# Designing a minibinder for a Sphingomonadales receiver domain

A leucine near the end of a helix, flanked by glutamates, was the most distinctive residue of this site, offering a hydrophobic patch amid negative charge. The target was a response regulator receiver domain-containing protein from Sphingomonadales, and the binder was a helical miniprotein of 72 residues.

Target sequence: MTARILIIDDDVILAGLLQLTLELEGFEVDTAADGDEGLALVRQKPFDLILLDLVMPRMDGIKFLRLLNEGDAKRPPVMIVSSATGTELTEQHRAMGVVDIARKPVEPAMLVERARAALATGAAV

Starting binder sequence: SLDGNYSDEQIEEYGRMIREIILSAFRKAKRLSPEEARRNFELLRDFGRWLRRLVPRLHARFEAAMAEAEAA

The two are predicted to dock like this:
């Protein structure tokens, strides 16, 4: 069974590199440039993990997380990938399905390791 | 290495994707601050090093694309 990962980040270069990294490791990957595209994709097909940028020009990641939780009976685990300072995993993050926070820049080997760990958390449900 | 896990066609397909990302990064760098451009090139460098150990045939395509973009 091939895990499917959604990347939500408006940085096209980074999103492309993350996608290639994960696809070379055998994952199926879709990308969305903002939270609205991300929500639409989640409603179209199942995902096993979401990689989410918090700092986006039009929709912040917290609003995306809130809307995701309102729309689904079950949601995939979320890994935050952000350059924002003070991004520690809080109880509020965990309540919204966040299982990890990775600070940019994320090296390819680290990305794969953390994605596999996040997927393992989701499989427990 | 994982070179053996990929057919020649897959290497060509991934190589095209790598090339498009690299060319796009160089074009975008012209409109970025020096700090932003440096961060994007650091991402490319990290990816290239990782790719070299994982899929050498794709790393060759990465290096060719980097040279192409620098010459343009």
């Amino acid at each position: 069974m091939t895990a499917r990962i959604l990347i939500i980040d408006d940085d096209v270069i980074l999103a492309g590199l993350l996608q290639l990294t994960l696809e070379l490791e055998g994952f199926e990957v879709d990308t969305a440039a903002d939270g609205d595209e991300g929500l639409a994709l989640v409603r179209q097909k199942p995902f096993d993990l979401i990689l989410l940028d918090l700092v986006m020009p039009r929709m912040d990641g917290i609003k995306f997380l809130r809307l995701l939780n309102e729309g689904d009976a079950k949601r995939p685990p979320v890994m935050i990938v952000s350059s924002a300072t003070g991004t520690e995993l809080t109880e509020q993050h965990r309540a919204m399905g966040v299982v990890d926070i990775a600070r940019k820049p994320v090296e390819p080997a680290m990305l794969v390791e953390r994605a596999r760990a996040a997927l393992a958390t989701g499989a427990a449900v | 290495s994982l070179d053996g896990n990929y057919s020649d066609e897959q290497i060509e397909e991934y190589g095209r994707m790598i090339r498009e990302i690299i060319l796009s990064a160089f074009r975008k760098a012209k409109r970025l601050s020096p700090e932003e451009a440096r961060r994007n090139f650091e991402l490319l460098r990290d990816f290239g090093r990782w790719l070299r150990r994982l899929v050498p045939r794709l790393h060759a395509r990465f290096e060719a694309a980097m040279a192409e973009a620098e010459a343009a």

All structures and outcomes described here came from computer models and have not been checked by experiment.

That leucine, the target's Leu24, closed a hydrophobic stripe running through Ile13, Leu17 and Leu20. The binder laid its first two helices along the stripe and reached Leu24 with Tyr6, Tyr14, Trp50 and Leu58. Each design below made one or two substitutions in the binder and was compared with the best design so far, initially the starting sequence.

## Along the hydrophobic stripe

S24N with W50F gave a poorer predicted binder. Trp50, in the binder's second helix, had spanned the target's Thr21, Leu24, Glu25, Pro108 and Ala109, whereas phenylalanine kept only Thr21 and Pro108. In the first helix, Asn24 grazed the target's Ile13 just as serine had. The smaller ring was the likelier cause, though the pairing left this unproven.

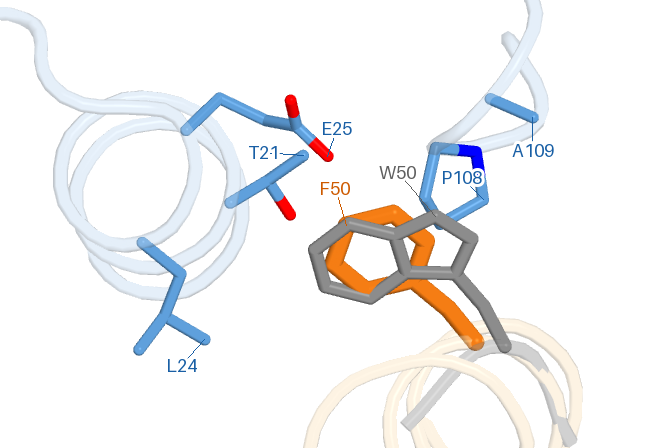
W50F beside the target's Thr21, Leu24, Glu25, Pro108 and Ala109, with the old side chain gray, the new one orange and target residues blue. Here and below, any dashes link polar atoms that lie close in one sampled model; only those that persist from model to model count as bonds in the text.

I21F and K28S, both in the first helix, were together predicted to diminish binding. Phe21 added the target's Ile13 to the Gly16, Leu17 and Leu20 that isoleucine had covered. Ser28 lost lysine's salt bridge to the target's Asp11 and most of its hold on Ile13. Elsewhere, the binder's Asn40 and Leu43 gained contacts while its Tyr14 left Leu20. Either the bulky ring or the shortened side chain could have been responsible.

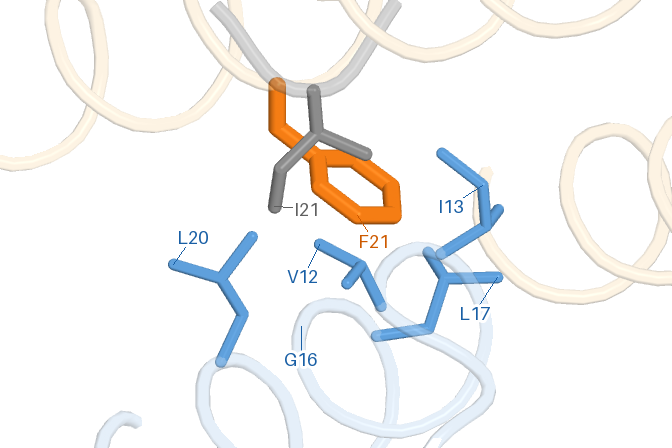
I21F with the target's Ile13, Gly16, Leu17 and Leu20.

L51I left predicted binding about the same. Both isomers only brushed the target's Leu24 from the second helix, so moving the branch point apparently mattered little.

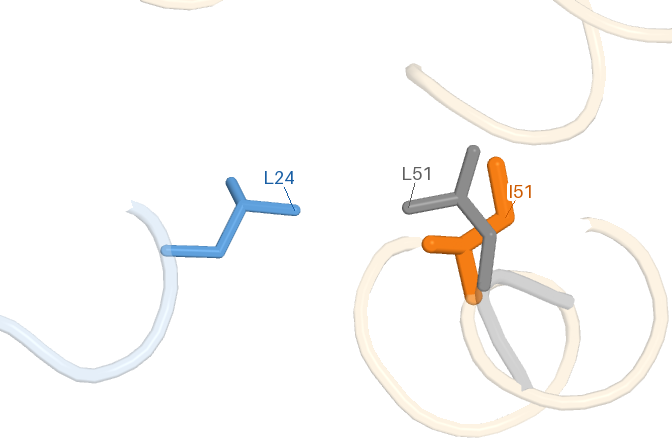
L51I near the target's Leu24.

K28R also made little difference to predicted binding. Arginine still lay against the target's Ile13 but did not form lysine's salt bridge with Asp11, suggesting that this ion pair was dispensable when a long side chain remained.

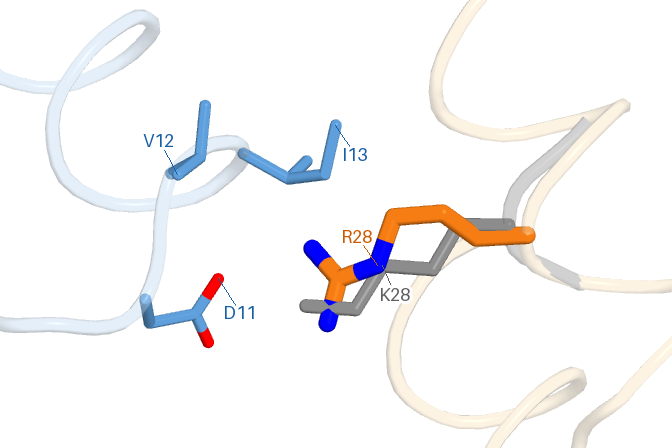
K28R with the target's Asp11, Val12 and Ile13.

Combining A25V with L58I produced a comparable predicted binder. Val25, in the first helix, met the target's Ile13 as alanine had, while Ile58, in the third, loosened leucine's contact with the target's Leu24. Both changes may have been minor, or they may have offset each other.

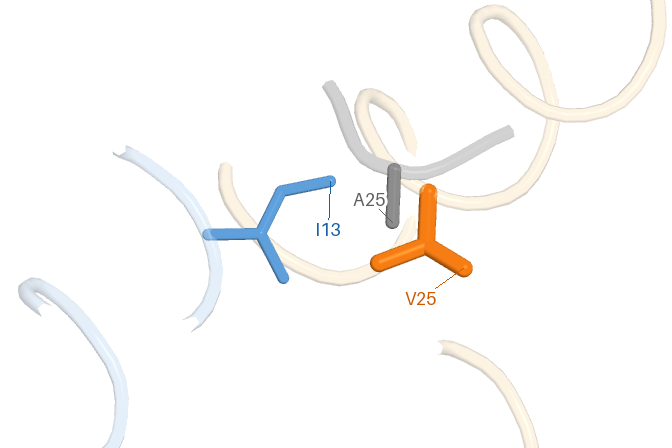
A25V against the target's Ile13.

## Around the target's Leu24 and the neighboring loop

Y14A with L51M had no clear effect on predicted binding. In the first helix, alanine kept tyrosine's contacts with the target's Leu20 and Leu24 but lost Glu23, and Met51 gave up leucine's faint touch on Leu24.

The binder also shifted. Its Tyr6 traded a hydrogen bond to the target's Leu24 backbone for one to Glu25, and its Gln10 took over the backbone bond. The binder's Ile18 gained Leu20, Trp50 lost Thr21, and Asp46 moved away from the target's similarly charged Glu107. This rearrangement may have compensated for the missing ring.

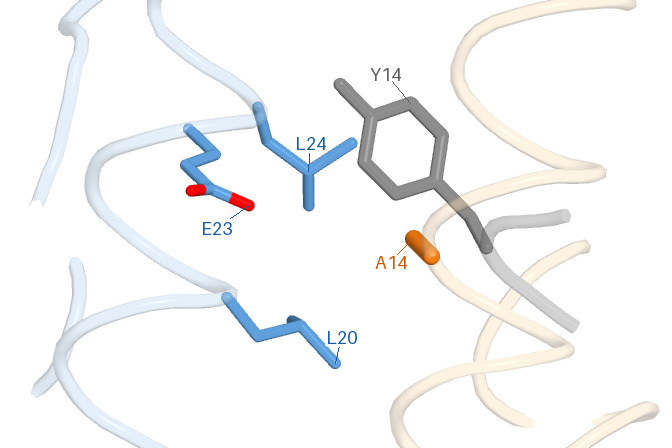
Y14A with the target's Leu20, Glu23 and Leu24.

V55F was predicted to boost binding, and it became the best design so far. Valine, in the loop after the binder's second helix, had made no lasting contact with the target. Phenylalanine reached the target's Leu24, probably shielding more of that hydrophobic side chain from water. Phe55 was carried into all subsequent designs.

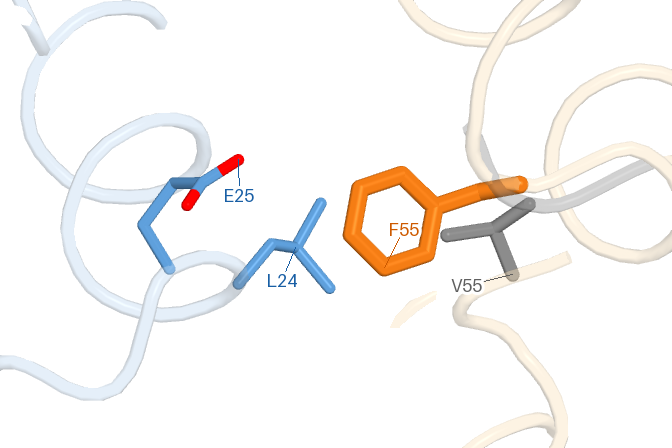
V55F beside the target's Leu24 and Glu25.

With I18V and L43N, predicted binding held roughly steady. Position 18, in the first helix, skimmed the target's Leu20 before and after. Leu43, in the second, had rested against the target's Leu14 and Pro105, while asparagine only grazed these and Leu17. Close hydrophobic packing there did not appear essential.

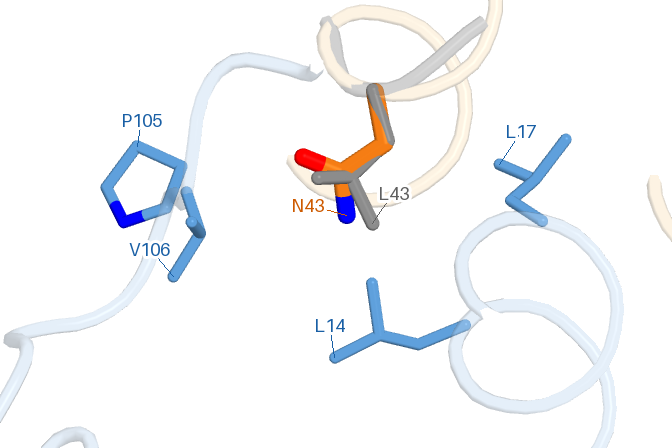
L43N with the target's Leu14, Leu17, Pro105 and Val106.

Y14H with L43F made a far poorer predicted binder. His14 retained the target's Leu20 and Leu24 but lost Glu23. Phe43 kept the target's Leu14 and exchanged Pro105 for Leu17, Leu18 and Val106, while the binder's Ile18 and Phe47 gained Leu20 and Thr21, respectively. The contacts did not explain so large a decline. Since the Ala14 design had tolerated losing Glu23, a poorly fitting Phe43 was plausible, but neither substitution was tried alone.

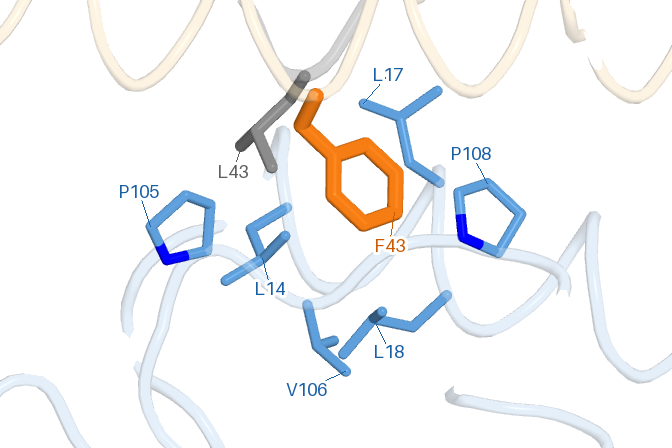
L43F among the target's Leu14, Leu17, Leu18, Pro105 and Val106.

W50Y was predicted to diminish binding. Tyrosine kept the target's Thr21, Glu25 and Pro108 and added a hydrogen bond to Glu25, but it lost Leu24 and Ala109. The phenylalanine tried earlier had lost those residues too. Tryptophan's broad double ring therefore seemed to bridge the two target helices in a way that a new hydrogen bond could not replace.

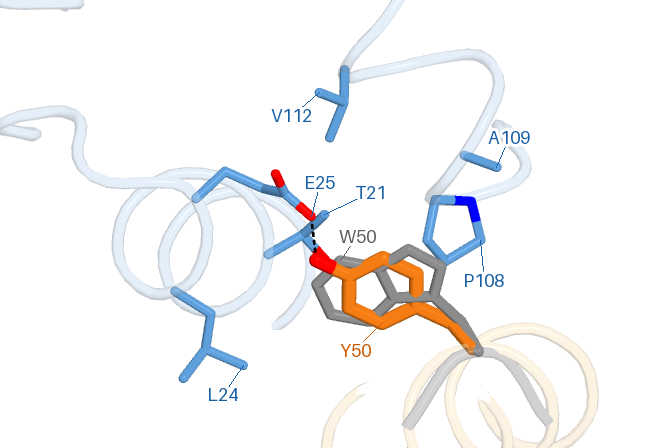
W50Y with the target's Thr21, Leu24, Glu25, Pro108 and Ala109.

Pairing Y6L with Y14L yielded a poorer predicted binder. Tyr6, in the binder's N-terminal loop, had by now been hydrogen bonding to the backbone of the target's Glu23 and Leu24 while resting on Leu24. Leucine, with no side-chain donor, lost the bonds and nearly all the packing. The binder's Leu14 lost Glu23 and only brushed the target's Leu20 and Leu24. Backbone carbonyls at the end of a helix often need donors, so position 6 was a reasonable suspect, though both positions had lost contact.

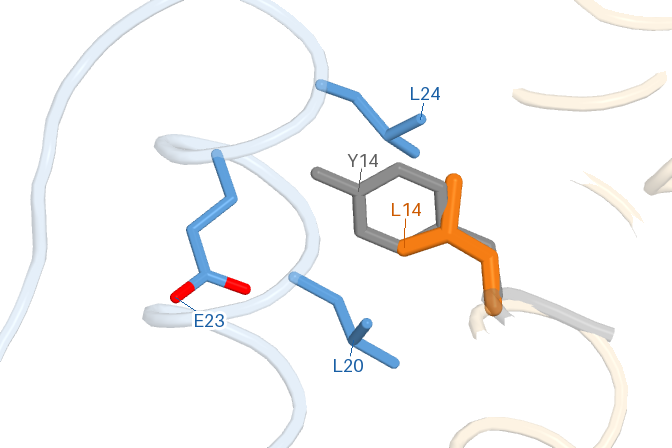
Y14L with the target's Leu20, Glu23 and Leu24.

## The charged margins and the first helix

Y14E with N40D scarcely changed predicted binding. Glu14 kept the target's Leu24, lost Leu20 and brought a negative charge near Glu23. In the second helix, Asn40 had lightly touched the target's Asp11 and Ile13, and aspartate placed another negative charge beside Asp11. The contacts did not account for this tolerance, although water may have screened the repulsion.

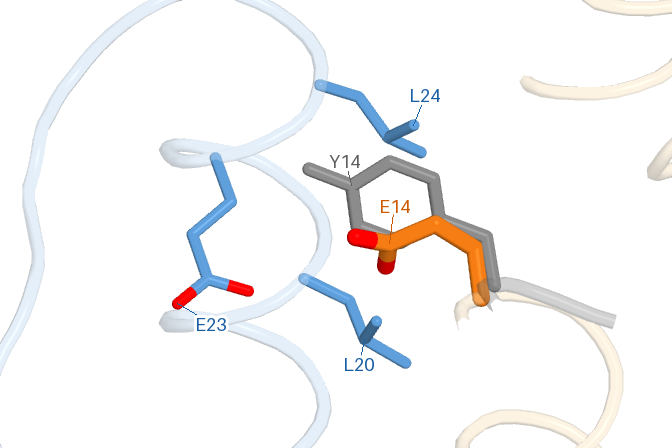
Y14E with the target's Leu20, Glu23 and Leu24.

R52K was essentially neutral for predicted binding. Neither residue engaged the target consistently from this second-helix position, and the positive charge was preserved.

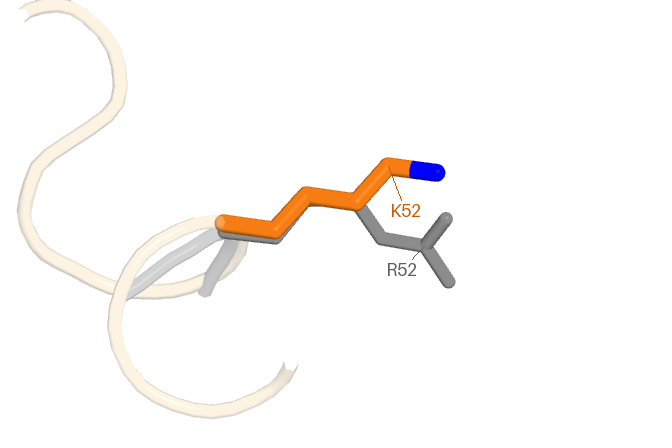
R52K, with no target residue near enough to be drawn.

M17R with S24R gave a better predicted binder and became the best design so far. In the first helix, Arg17 preserved methionine's contact with the target's Leu20 and added a salt bridge to Glu23. Arg24 lay against the target's Val12 and Ile13, where serine had only grazed Ile13. Meanwhile, the binder's Leu43 lost Pro105. Arginine's hydrocarbon stem and charged tip plausibly suited a hydrophobic stripe with acidic borders, but the gain could not be divided between the substitutions. Both were carried forward.

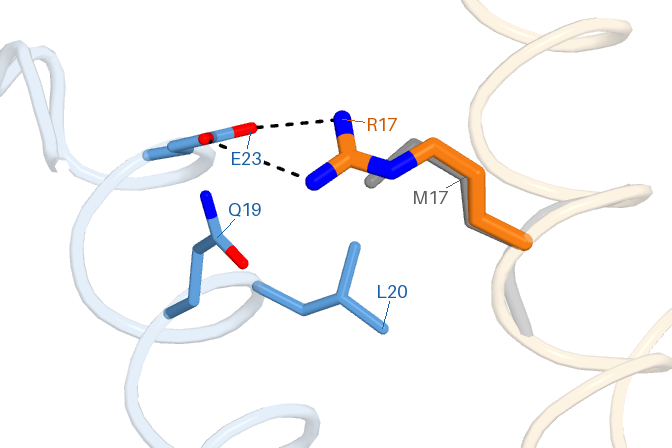
M17R with the target's Gln19, Leu20 and Glu23.

Y6R neither boosted nor diminished predicted binding appreciably. Arginine reproduced tyrosine's hydrogen bonds to the backbone of the target's Glu23 and Leu24, along with its packing against Leu24. Together with the Leu6 design, this suggested that reach and a hydrogen-bond donor mattered more than an aromatic ring.

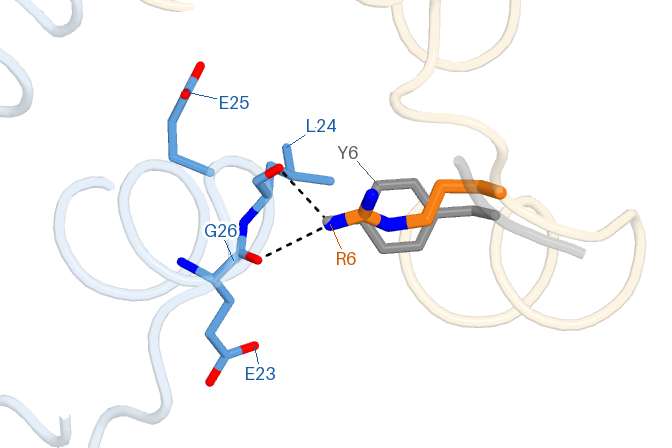
Y6R with the target's Glu23, Leu24, Glu25 and Gly26.

R17Y was predicted to diminish binding. Tyrosine stayed on the target's Leu20 but replaced the Glu23 salt bridge with a hydrogen bond to Gln19, and the binder's Asn40 lost contact with Ile13. This single substitution supported the inference that a positive charge facing Glu23 was useful.

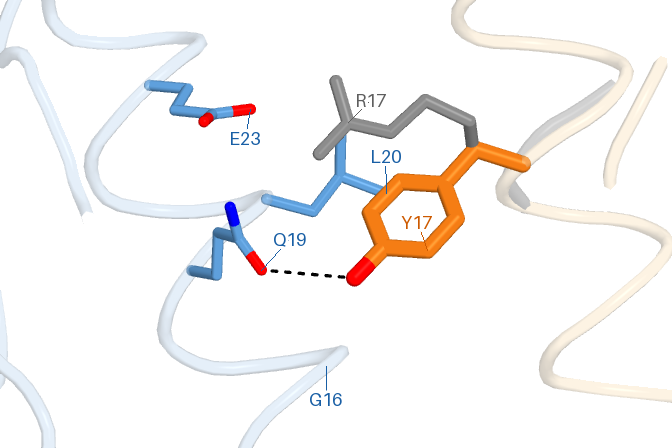
R17Y with the target's Gln19, Leu20 and Glu23.

R24K gave a similar predicted binder. Lysine covered the target's Val12 and Ile13 as arginine had, so either long, basic side chain seemed adequate.

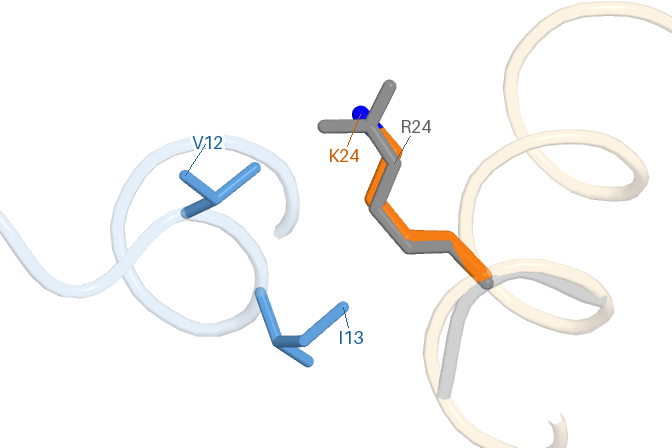
R24K against the target's Val12 and Ile13.

R17Y combined with I21V resulted in a poorer predicted binder. Tyr17 again traded the Glu23 salt bridge for a hydrogen bond to the target's Gln19, now lying against both Gln19 and Leu20. The shorter Val21 kept the target's Leu17 but lost Gly16 and Leu20. The binder's Ile18 gained Leu20, Leu43 regained Pro105, and Asn40 lost Ile13. Because R17Y alone had already been unfavorable, valine's own effect remained uncertain.

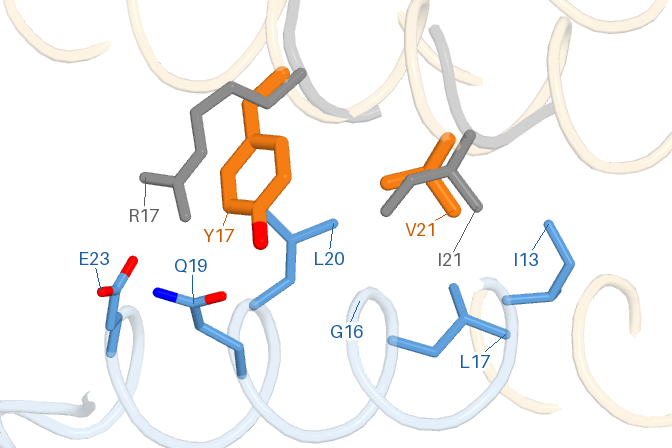
I21V and R17Y with the target's Gly16, Leu17, Gln19, Leu20 and Glu23.

## The complete interface

The best design overall carried M17R, S24R and V55F. It was a far better predicted binder than the starting sequence, and its interface was modelled with confidence.

Final binder sequence: SLDGNYSDEQIEEYGRRIREIILRAFRKAKRLSPEEARRNFELLRDFGRWLRRLFPRLHARFEAAMAEAEAA

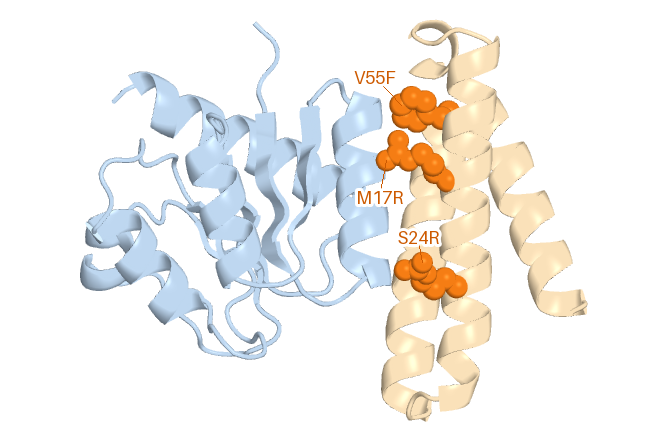
The whole final complex, with the target pale blue, the binder pale orange and the side chains that differ from the start shown as orange spheres.

## What the target asked of a binder

The predictions favored enclosing the target's Leu24. At binder position 50, that meant tryptophan, broad enough to reach Pro108 and Ala109 as well. Phenylalanine suited position 55, and position 6 appeared to need a long donor, tyrosine or arginine, for the exposed backbone. The binder's Tyr14 and Leu58 completed the enclosure but were replaceable in some combinations.

Along the stripe, the binder's Ile21, Leu44 and Phe47 covered the target's Leu17, with Ile21 and Phe47 also reaching Leu20. Leu44 and Phe47 were never varied. At the margins, the predictions favored arginine at binder position 17, facing Glu23, and arginine or lysine at positions 24 and 28, lying across Ile13. The binder's Asp46 remained near the target's Glu107, a possible repulsion that was never tested on its own.

The clearest things to avoid were a smaller ring at position 50 and tyrosine in place of the binder's Arg17. The pairs Y6L with Y14L, I21F with K28S, and especially Y14H with L43F were also disfavored. Added contacts alone did not guarantee better predicted binding: the gains came from designs that extended the cover over the hydrophobic stripe while keeping Trp50 and the backbone hydrogen bonding in place.